Q: The target is an RT0821/Lpp0805 family surface protein from Roseibium, possibly just one domain of it: MQVGTDDLKTPTILTGSIPSAADEAYTDLSVEDRQSIAKNFDTLDKDLASGAGLDDLKLPWLNGISGNSGTISEINSTAFTQTGCLGFKTTANTISGIKLYSGTACRDITQKFAVTALTVSDA
The starting binder is a nanobody, numbered sequentially along its chain: QVQLVESGGGLVQAGGSLRLSCAASGFIPSDDTFYWYRQAPGKEREWVAAIDWSSGITEYADSVKGRFTISRDNAKNTVYLQMNSLKPEDTAVYYCYVDQDDRYWGQGTQVTVSA

Predicted starting complex, target first:
């Protein structure tokens, strides 16, 4: 087993370990990217209790700081009343290319959503 | 308080063009995104286009990609939607939307595309 380094001069591939899909997602999408995603869910208040039509809904997100953007889909509110959380998928256009992500966003008592889990999905 | 006022809607033949405007007053620019939505009779409101105010990056719904262009004018605090190659399916009330410190919608402007 080889252990890679974090040195800036030479990238090293870790033999015998692979970064998790969550580690990759958080490397690809910054805190600000995740905030841009979450803002879209704040517009869904009137539909969340019913859940009707959410999984067909497409919502954009754009982060002007990173230049990253994407389209949210497959929004799932079935557990929202009990947990305050939504499931979702999103594409992202980043310097790493176009990938698909699966995530969870949760709303606190101030009614603002935050992304609480994110993973790269297999294409 | 942000106020959004849409204008530029009207009746146009299929294949024609219209330019919608959304004048924003009370808007304090940040990393906010402006949106165009539309709602046809008997249908749910759907997203059409979005622009990040500060960077100018854009996203489009697949149904309008290549035909519609969203833009903004910082000096006039105005967002535009240039709609080309209009189809009868584009007939709807078009709404401007921004979520800054609250959710702000315009009154809507009617676009009607005749066959």
């Amino acid at each position: 087993m080889q252990v890679g380094t974090d040195d800036l001069k030479t990238p090293t591939i870790l033999t015998g370990s692979i970064p998790s899909a969550a580690d990759e997602a958080y490397t690809d999408l910054s805190v600000e990217d995740r905030q841009s995603i979450a803002k879209n869910f704040d517009t869904l208040d009137k539909d969340l209790a019913s859940g009707a039509g959410l999984d067909d809904l497409k919502l954009p997100w754009l982060n002007g700081i990173s230049g990253n953007s994407g389209t949210i889909s497959e929004i799932n509110s079935t557990a929202f009343t009990q947990t305050g959380c939504l499931g979702f998928k999103t594409t992202a256009n980043t310097i790493s290319g176009i990938k698909l992500y699966s995530g969870t966003a949760c709303r606190d008592i101030t009614q603002k959503f935050a992304v609480t889990a994110l993973t790269v999905s297999d294409a | 308080q942000v106020q959004l006022v849409e204008s530029g809607g009207g009746l146009v033949q299929a294949g024609g063009s219209l330019r919608l405007s959304c004048a924003a007053s009370g808007f304090i620019p940040s990393d906010d995104t402006f949106y165009w939505y539309r709602q046809a009779p008997g249908k749910e409101r759907e997203w059409v286009a979005a622009i990040d105010w500060s960077s100018g990056i854009t996203e489009y719904a697949d149904s309008v990609k290549g035909r519609f262009t969203i833009s903004r004018d910082n000096a006039k605090n105005t967002v535009y939607l240039q709609m080309n190659s209009l189809k009868p399916e584009d007939t709807a009330v078009y709404y401007c939307y921004v979520d800054q410190d609250d959710r702000y919608w315009g009154q809507g402007t009617q676009v009607t595309v005749s066959a």
Where do they meet?

A: The site spans a target helix carrying K39, N40, D42 and T43, and the strands and loops from K58 to T71, with N93 and K112 nearby. The binder's Y35, W47 and A50 gather around target P60. In CDR2, D52 and I57 lie against target L62, S55 meets G64, and E59 hydrogen-bonds to S69 and N93. CDR3 reaches the helix through R103. All structures and outcomes here come from computation, not experiment.

Q: Would the binder bind better or worse after I57→N + T58→S + R103→P?

A: Far worse, the predictions say, with no reliable bound arrangement. I57 covers target L62 and G67, a job polar asparagine may do poorly, while T58 only grazes L62. Proline also gives up R103's hydrogen bond to the backbone of target D42. The causes cannot be separated.

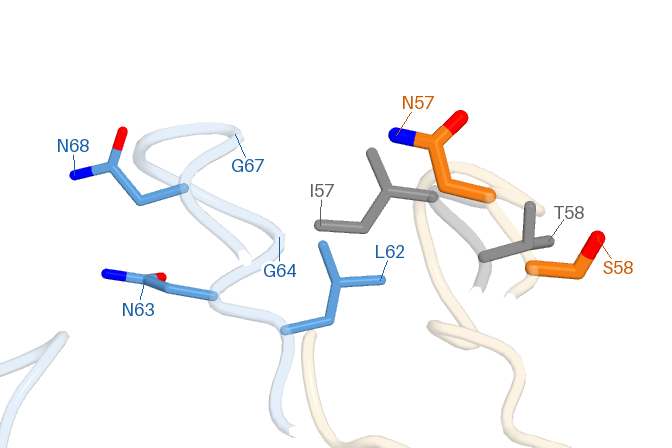
I57→N and T58→S near target L62 and G67, with old side chains gray, new ones orange and target residues blue. The close-ups each come from a single predicted structure, whose polar contacts are dashed; the text goes by what most predictions agree on, which may be fewer bonds.

Q: Does the I51→L + R103→L mutant hold on to the target more tightly?

A: Seemingly not; its predicted grip loosens sharply, and its placement becomes uncertain. I51 hardly reaches target L62, whereas R103 rests on target D42 and T43. Leucine may be a poor partner for that polar patch.

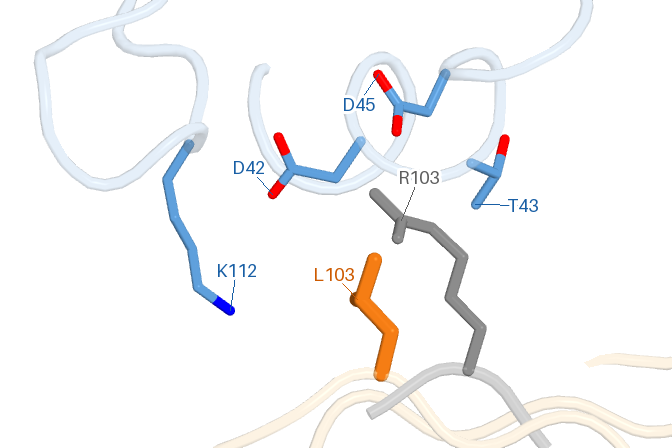
R103→L beside target D42 and T43.

Q: Would D32→V + S55→W + I57→P make a stronger or a weaker candidate for binding?

A: Much weaker, as modelled, with no trustworthy complex. D32 has no lasting contact to lose. Tryptophan adds great bulk where S55 meets target G64, and proline may distort CDR2 where I57 covers target L62.

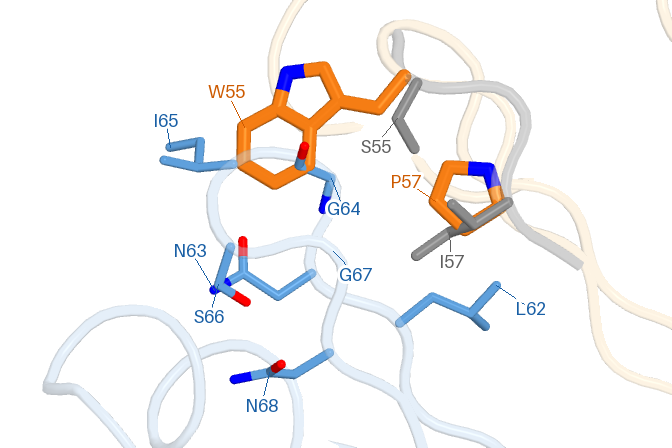
S55→W and I57→P laid onto the earlier pose, near target L62, G64 and G67.

Q: Is binding better or worse after I57→M + E59→T?

A: Far worse in the prediction, which finds no clear way to dock it. Threonine is probably too short for E59's hydrogen bonds to target S69 and N93. Methionine keeps position 57 hydrophobic but makes it more flexible against target L62.

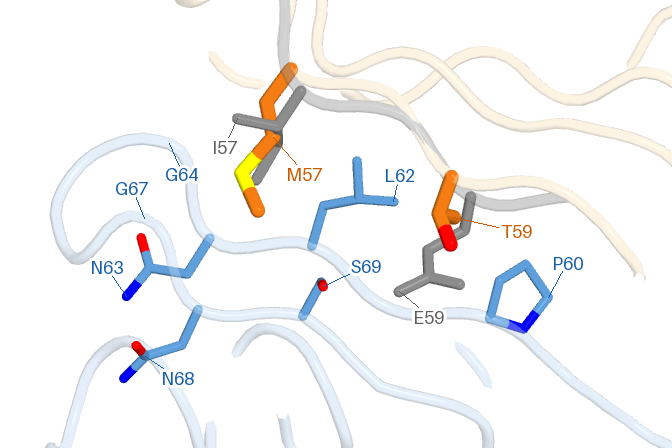
I57→M and E59→T near target P60, L62 and S69.

Q: Does T33→E + I57→H + D99→Y tighten the hold?

A: Seemingly not; the computed hold is far looser and the pose unreliable. The binder's T33 and D99 only brush target L62 and T43, respectively. The one firm contact altered is I57's, where a polar ring may suit target L62 badly, though any of the three could contribute.

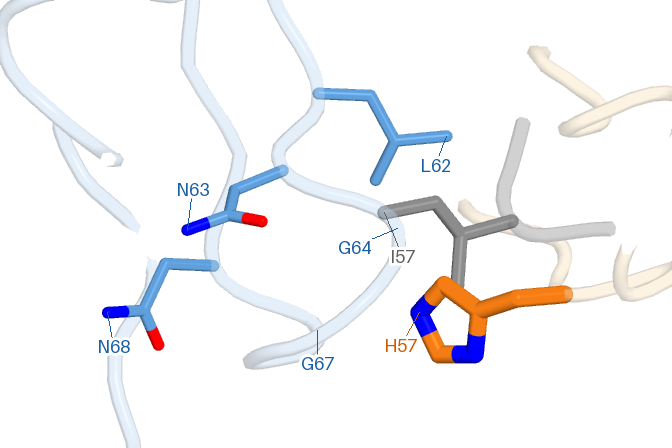
I57→H beside target L62 and G67.

Q: Is D99→Y + R103→E a stronger or a weaker candidate?

A: Stronger, the predictions suggest, and it becomes the best design so far. Y99 lays its ring against target T43, which aspartate scarcely reached. E103 also touches T43 but loses arginine's contacts with target D42. Broader cover of the helix may outweigh that loss. D99→Y was in the previous mutant too, so its companions evidently matter.

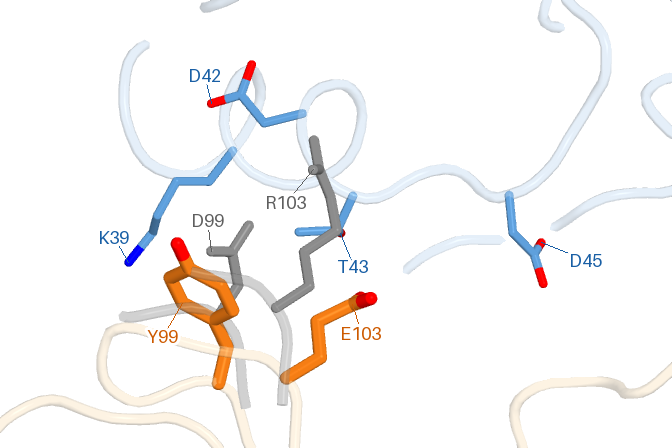
D99→Y and R103→E near target D42 and T43.

Q: Building on that, would it bind better or worse after D52→T + T58→V?

A: Worse, by prediction. T52 rests on target L62 as aspartate did, and V58 is as marginal as threonine. Farther away, the binder's E103 loses contact with target T43. The local contacts do not explain the decline.

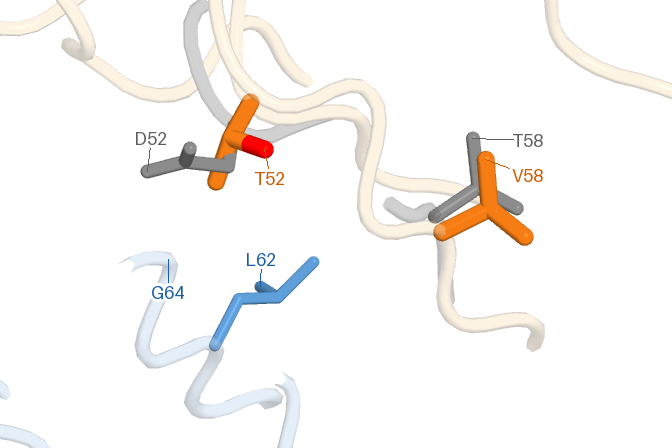
D52→T and T58→V near target L62 and G64.

Q: Does the T33→D + A50→Y mutant hold on more tightly?

A: Seemingly not; its modelled grip is far weaker, with no settled pose. T33 only skims target L62, but little A50 sits directly against target P60, where a tyrosine ring may have no room.

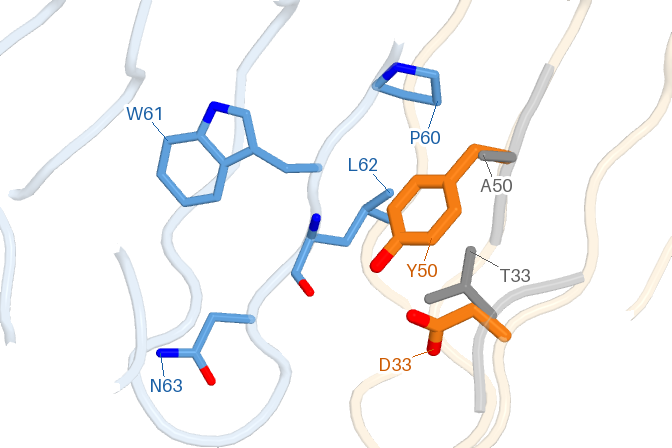
T33→D and A50→Y laid onto the earlier pose, near target P60 and L62.

Q: Would T33→D + I57→L be a stronger or a weaker candidate?

A: Stronger, as computed, and both substitutions join the best design so far. The binder's D33 forms a salt bridge with target K39 and settles against L62. L57 keeps isoleucine's contacts with target L62 and G67 and extends to S69. Either may help. Since D33 is acceptable here, A50→Y looks the likelier problem in the previous mutant.

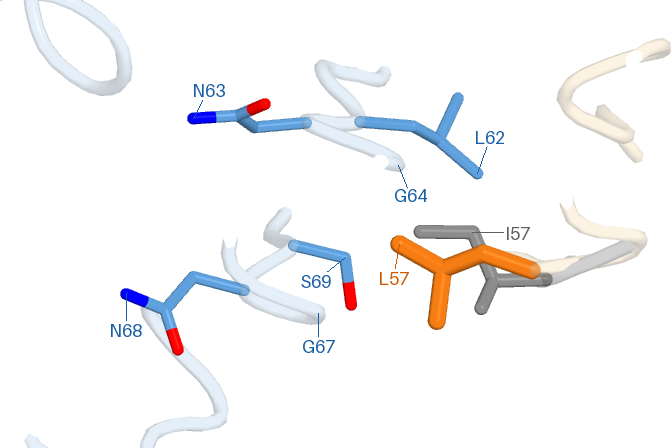
I57→L beside target L62, G67 and S69.

Q: Would binding be better or worse after A50→G + E59→G?

A: Far worse, the modelling says, and no convincing complex forms. Glycine removes A50's methyl group from target P60, along with E59's hydrogen bonds to target S69, N93 and now the G70 backbone. Two glycines may also slacken the binder's strands.

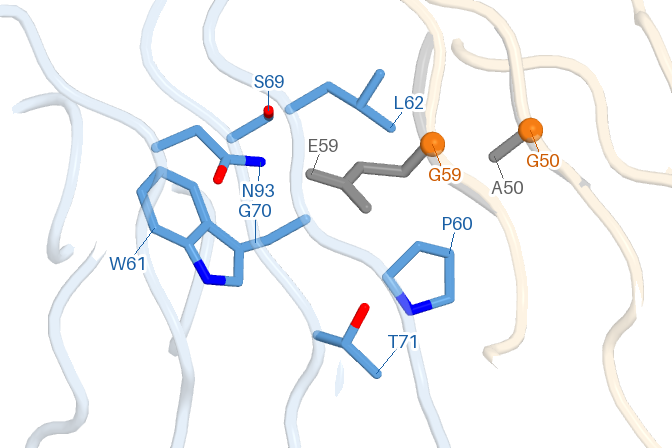
A50→G and E59→G laid onto the earlier pose, near target P60, S69, G70 and N93.

Q: Does L57→Y + T58→D give a tighter grip?

A: Seemingly not; the predicted grip is much looser and the docking doubtful. Tyrosine may be too large for leucine's place against target L62, G67 and S69. Aspartate adds a charge where T58 only lightly meets the target.

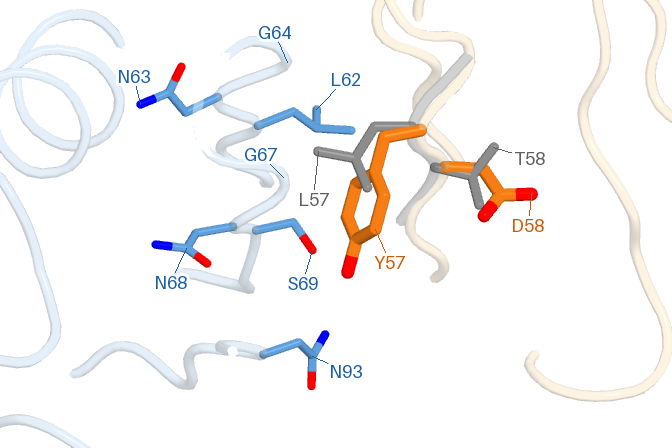
L57→Y and T58→D laid onto the earlier pose, near target L62, G67 and S69.

Q: Is D33→E + L57→V a stronger or a weaker candidate?

A: Much weaker in the predictions, which cannot place it reliably. Glutamate keeps the charge, but its extra length may misalign the salt bridge to target K39. Valine stays hydrophobic, but may fall short of leucine's reach across target L62, G67 and S69.

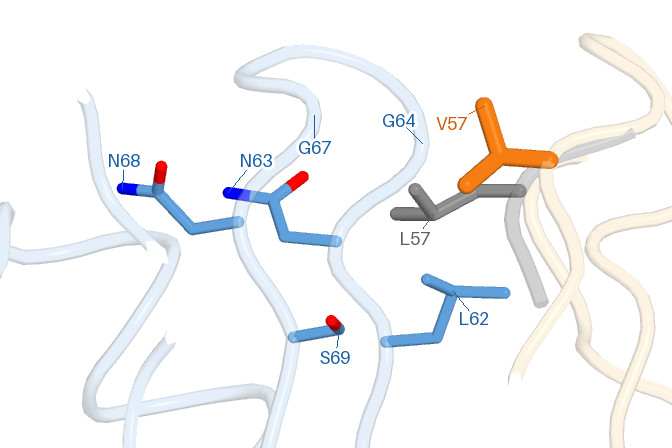
L57→V beside target L62, G67 and S69.

Q: Would it bind better or worse after D33→V + E103→A?

A: Far worse, as computed, with no dependable pose. Valine cannot form D33's salt bridge to target K39. E103 has no steady contact in the best design so far, so the lost charge pair is the more plausible cause.

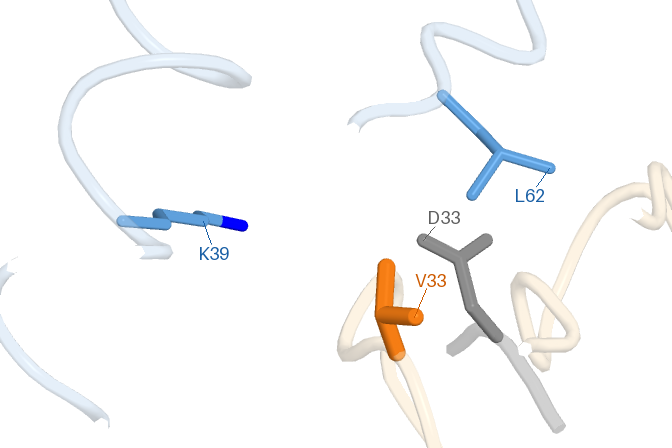
D33→V near target K39 and L62.

Q: Does the D52→W + E59→Q mutant hold on more tightly?

A: Seemingly not; its predicted hold is far weaker, and its position on the target is unclear. Tryptophan may crowd target L62, where the much smaller D52 rests. Glutamine matches E59's length but swaps an accepting oxygen for a donating amide, which could upset the hydrogen bonds to target S69, G70 and N93.

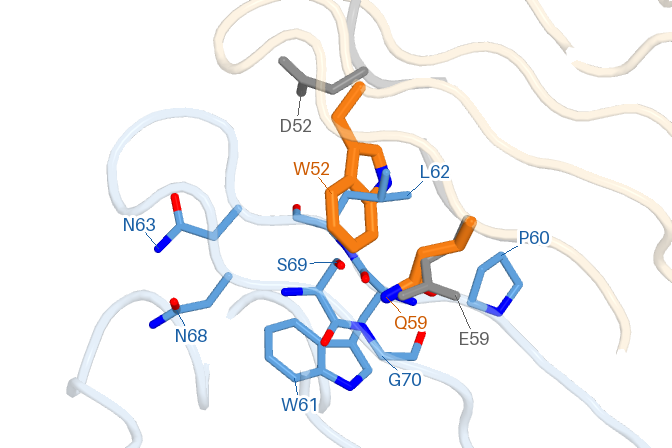
D52→W and E59→Q laid onto the earlier pose, near target L62, S69 and G70.

Q: Would P29→R + S30→D + E103→S be a stronger or a weaker candidate?

A: Stronger, the modelling suggests, making it the best design so far. Positions 29 and 30 make no steady contact before or after, and S103 only grazes target T43. The gains lie elsewhere: the binder's Y35 hydrogen-bonds to target N40, E59 to T71, and Y97 leans on T43. The loops may seat differently, but no single substitution can take the credit.

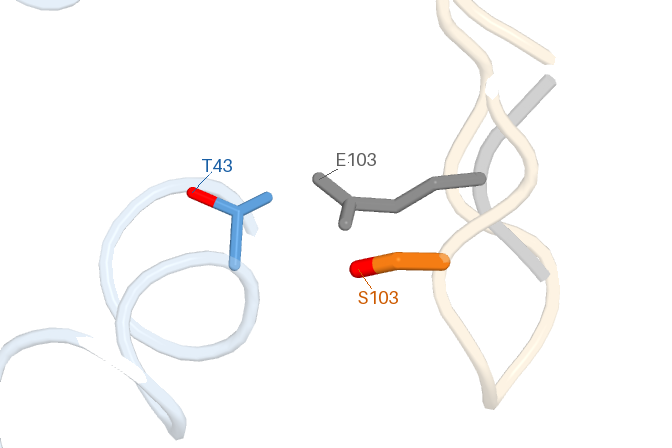
E103→S beside target T43.

Q: Would the binder bind better or worse after Y35→N + A50→L?

A: Far worse, by prediction, with no credible docking. Y35 both covers target P60 and hydrogen-bonds to N40, and asparagine is probably too short to do either. Leucine adds bulk where A50 meets the same proline, so both substitutions may disturb the fit around it.

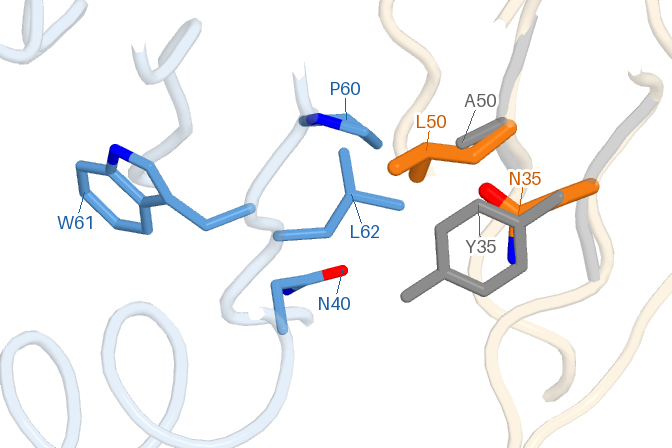
Y35→N and A50→L laid onto the earlier pose, near target N40 and P60.

Q: Does D31→S + I51→L + D52→E tighten the hold?

A: Seemingly not; its computed grip stays similar, and the substitutions are not kept. S31 hydrogen-bonds through its backbone to target K39, which aspartate hardly reached, and L51 stays at the fringe of L62. The longer E52 rests more firmly on target L62 and hydrogen-bonds to the G64 backbone, while the binder's L57 picks up target N63. Against that, D33 leaves target L62, S55 leaves G64, and E59 loses its bond to T71. Gains and losses may simply cancel.

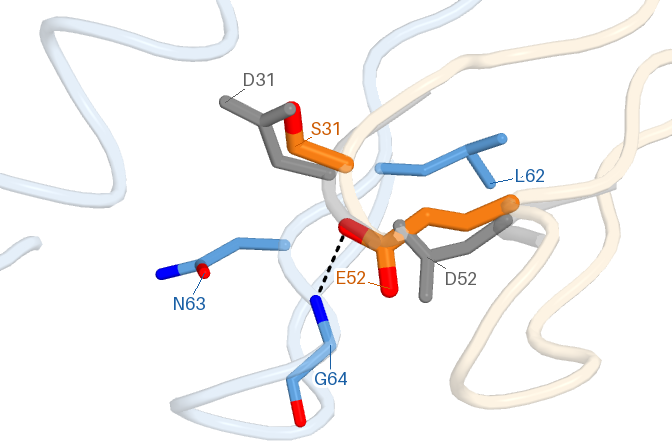
D31→S and D52→E, shown with target L62, N63 and G64.

Q: Is I51→F + S55→Y a stronger or a weaker candidate?

A: Much weaker, as predicted. F51 skims target L62 just as isoleucine did, and Y55 keeps the contact with target G64 and adds I65. Yet the binder's W47 comes away from target L59, and E59 loses its hydrogen bond to T71. The two rings may nudge CDR2 out of place, though the contacts hardly account for so large a drop.

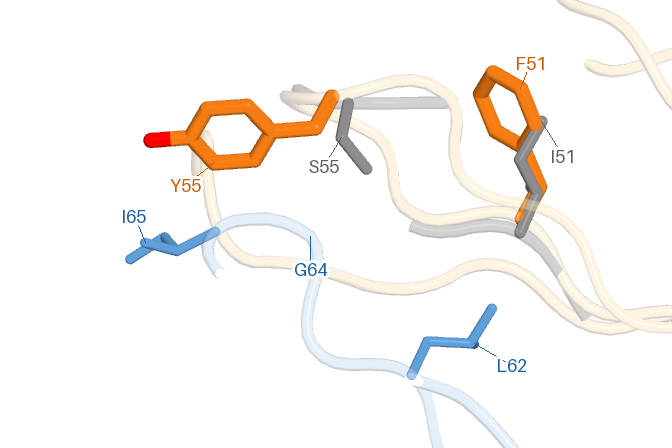
I51→F and S55→Y near target L62, G64 and I65.

Q: Which design comes out best overall?

A: The one carrying P29→R + S30→D + T33→D + I57→L + D99→Y + R103→S. It is predicted to bind far better than the starting nanobody, and its interface is modelled with confidence. Its sequence is: QVQLVESGGGLVQAGGSLRLSCAASGFIRDDDDFYWYRQAPGKEREWVAAIDWSSGLTEYADSVKGRFTISRDNAKNTVYLQMNSLKPEDTAVYYCYVYQDDSYWGQGTQVTVSA

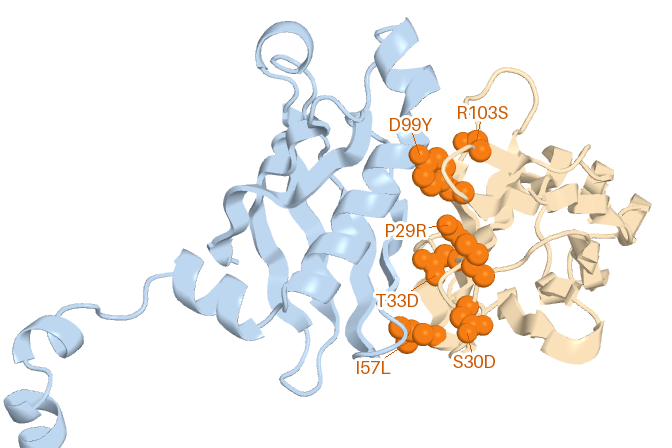
The whole final complex, with the target pale blue, the binder pale orange and the side chains that differ from the start as orange spheres.

Q: What does this target want from a binder?

A: The predictions favor a snug hydrophobic fit surrounded by well-placed polar groups. Around target P60, that means aromatic Y35 and W47 with a small A50 beside them, and Y35 also hydrogen-bonds to target N40. Leucine at binder position 57 spans target L62, G67 and S69, and a small S55 suits G64. Glutamate at 59 supplies hydrogen bonds to target S69, G70, T71 and N93, while the shorter aspartate at 33 pairs with K39. In CDR3, Y97 and Y99 cover target T43, and target K112 takes a hydrogen bond from Y99 and a salt bridge from D101.

The predictions disfavor mutants that put large rings at binder positions 50, 52, 55 or 57, replace Y35, A50 or E59, or swap out D33 or L57 even for close relatives. Since every mutant combines substitutions, these are leanings, not verdicts on single residues.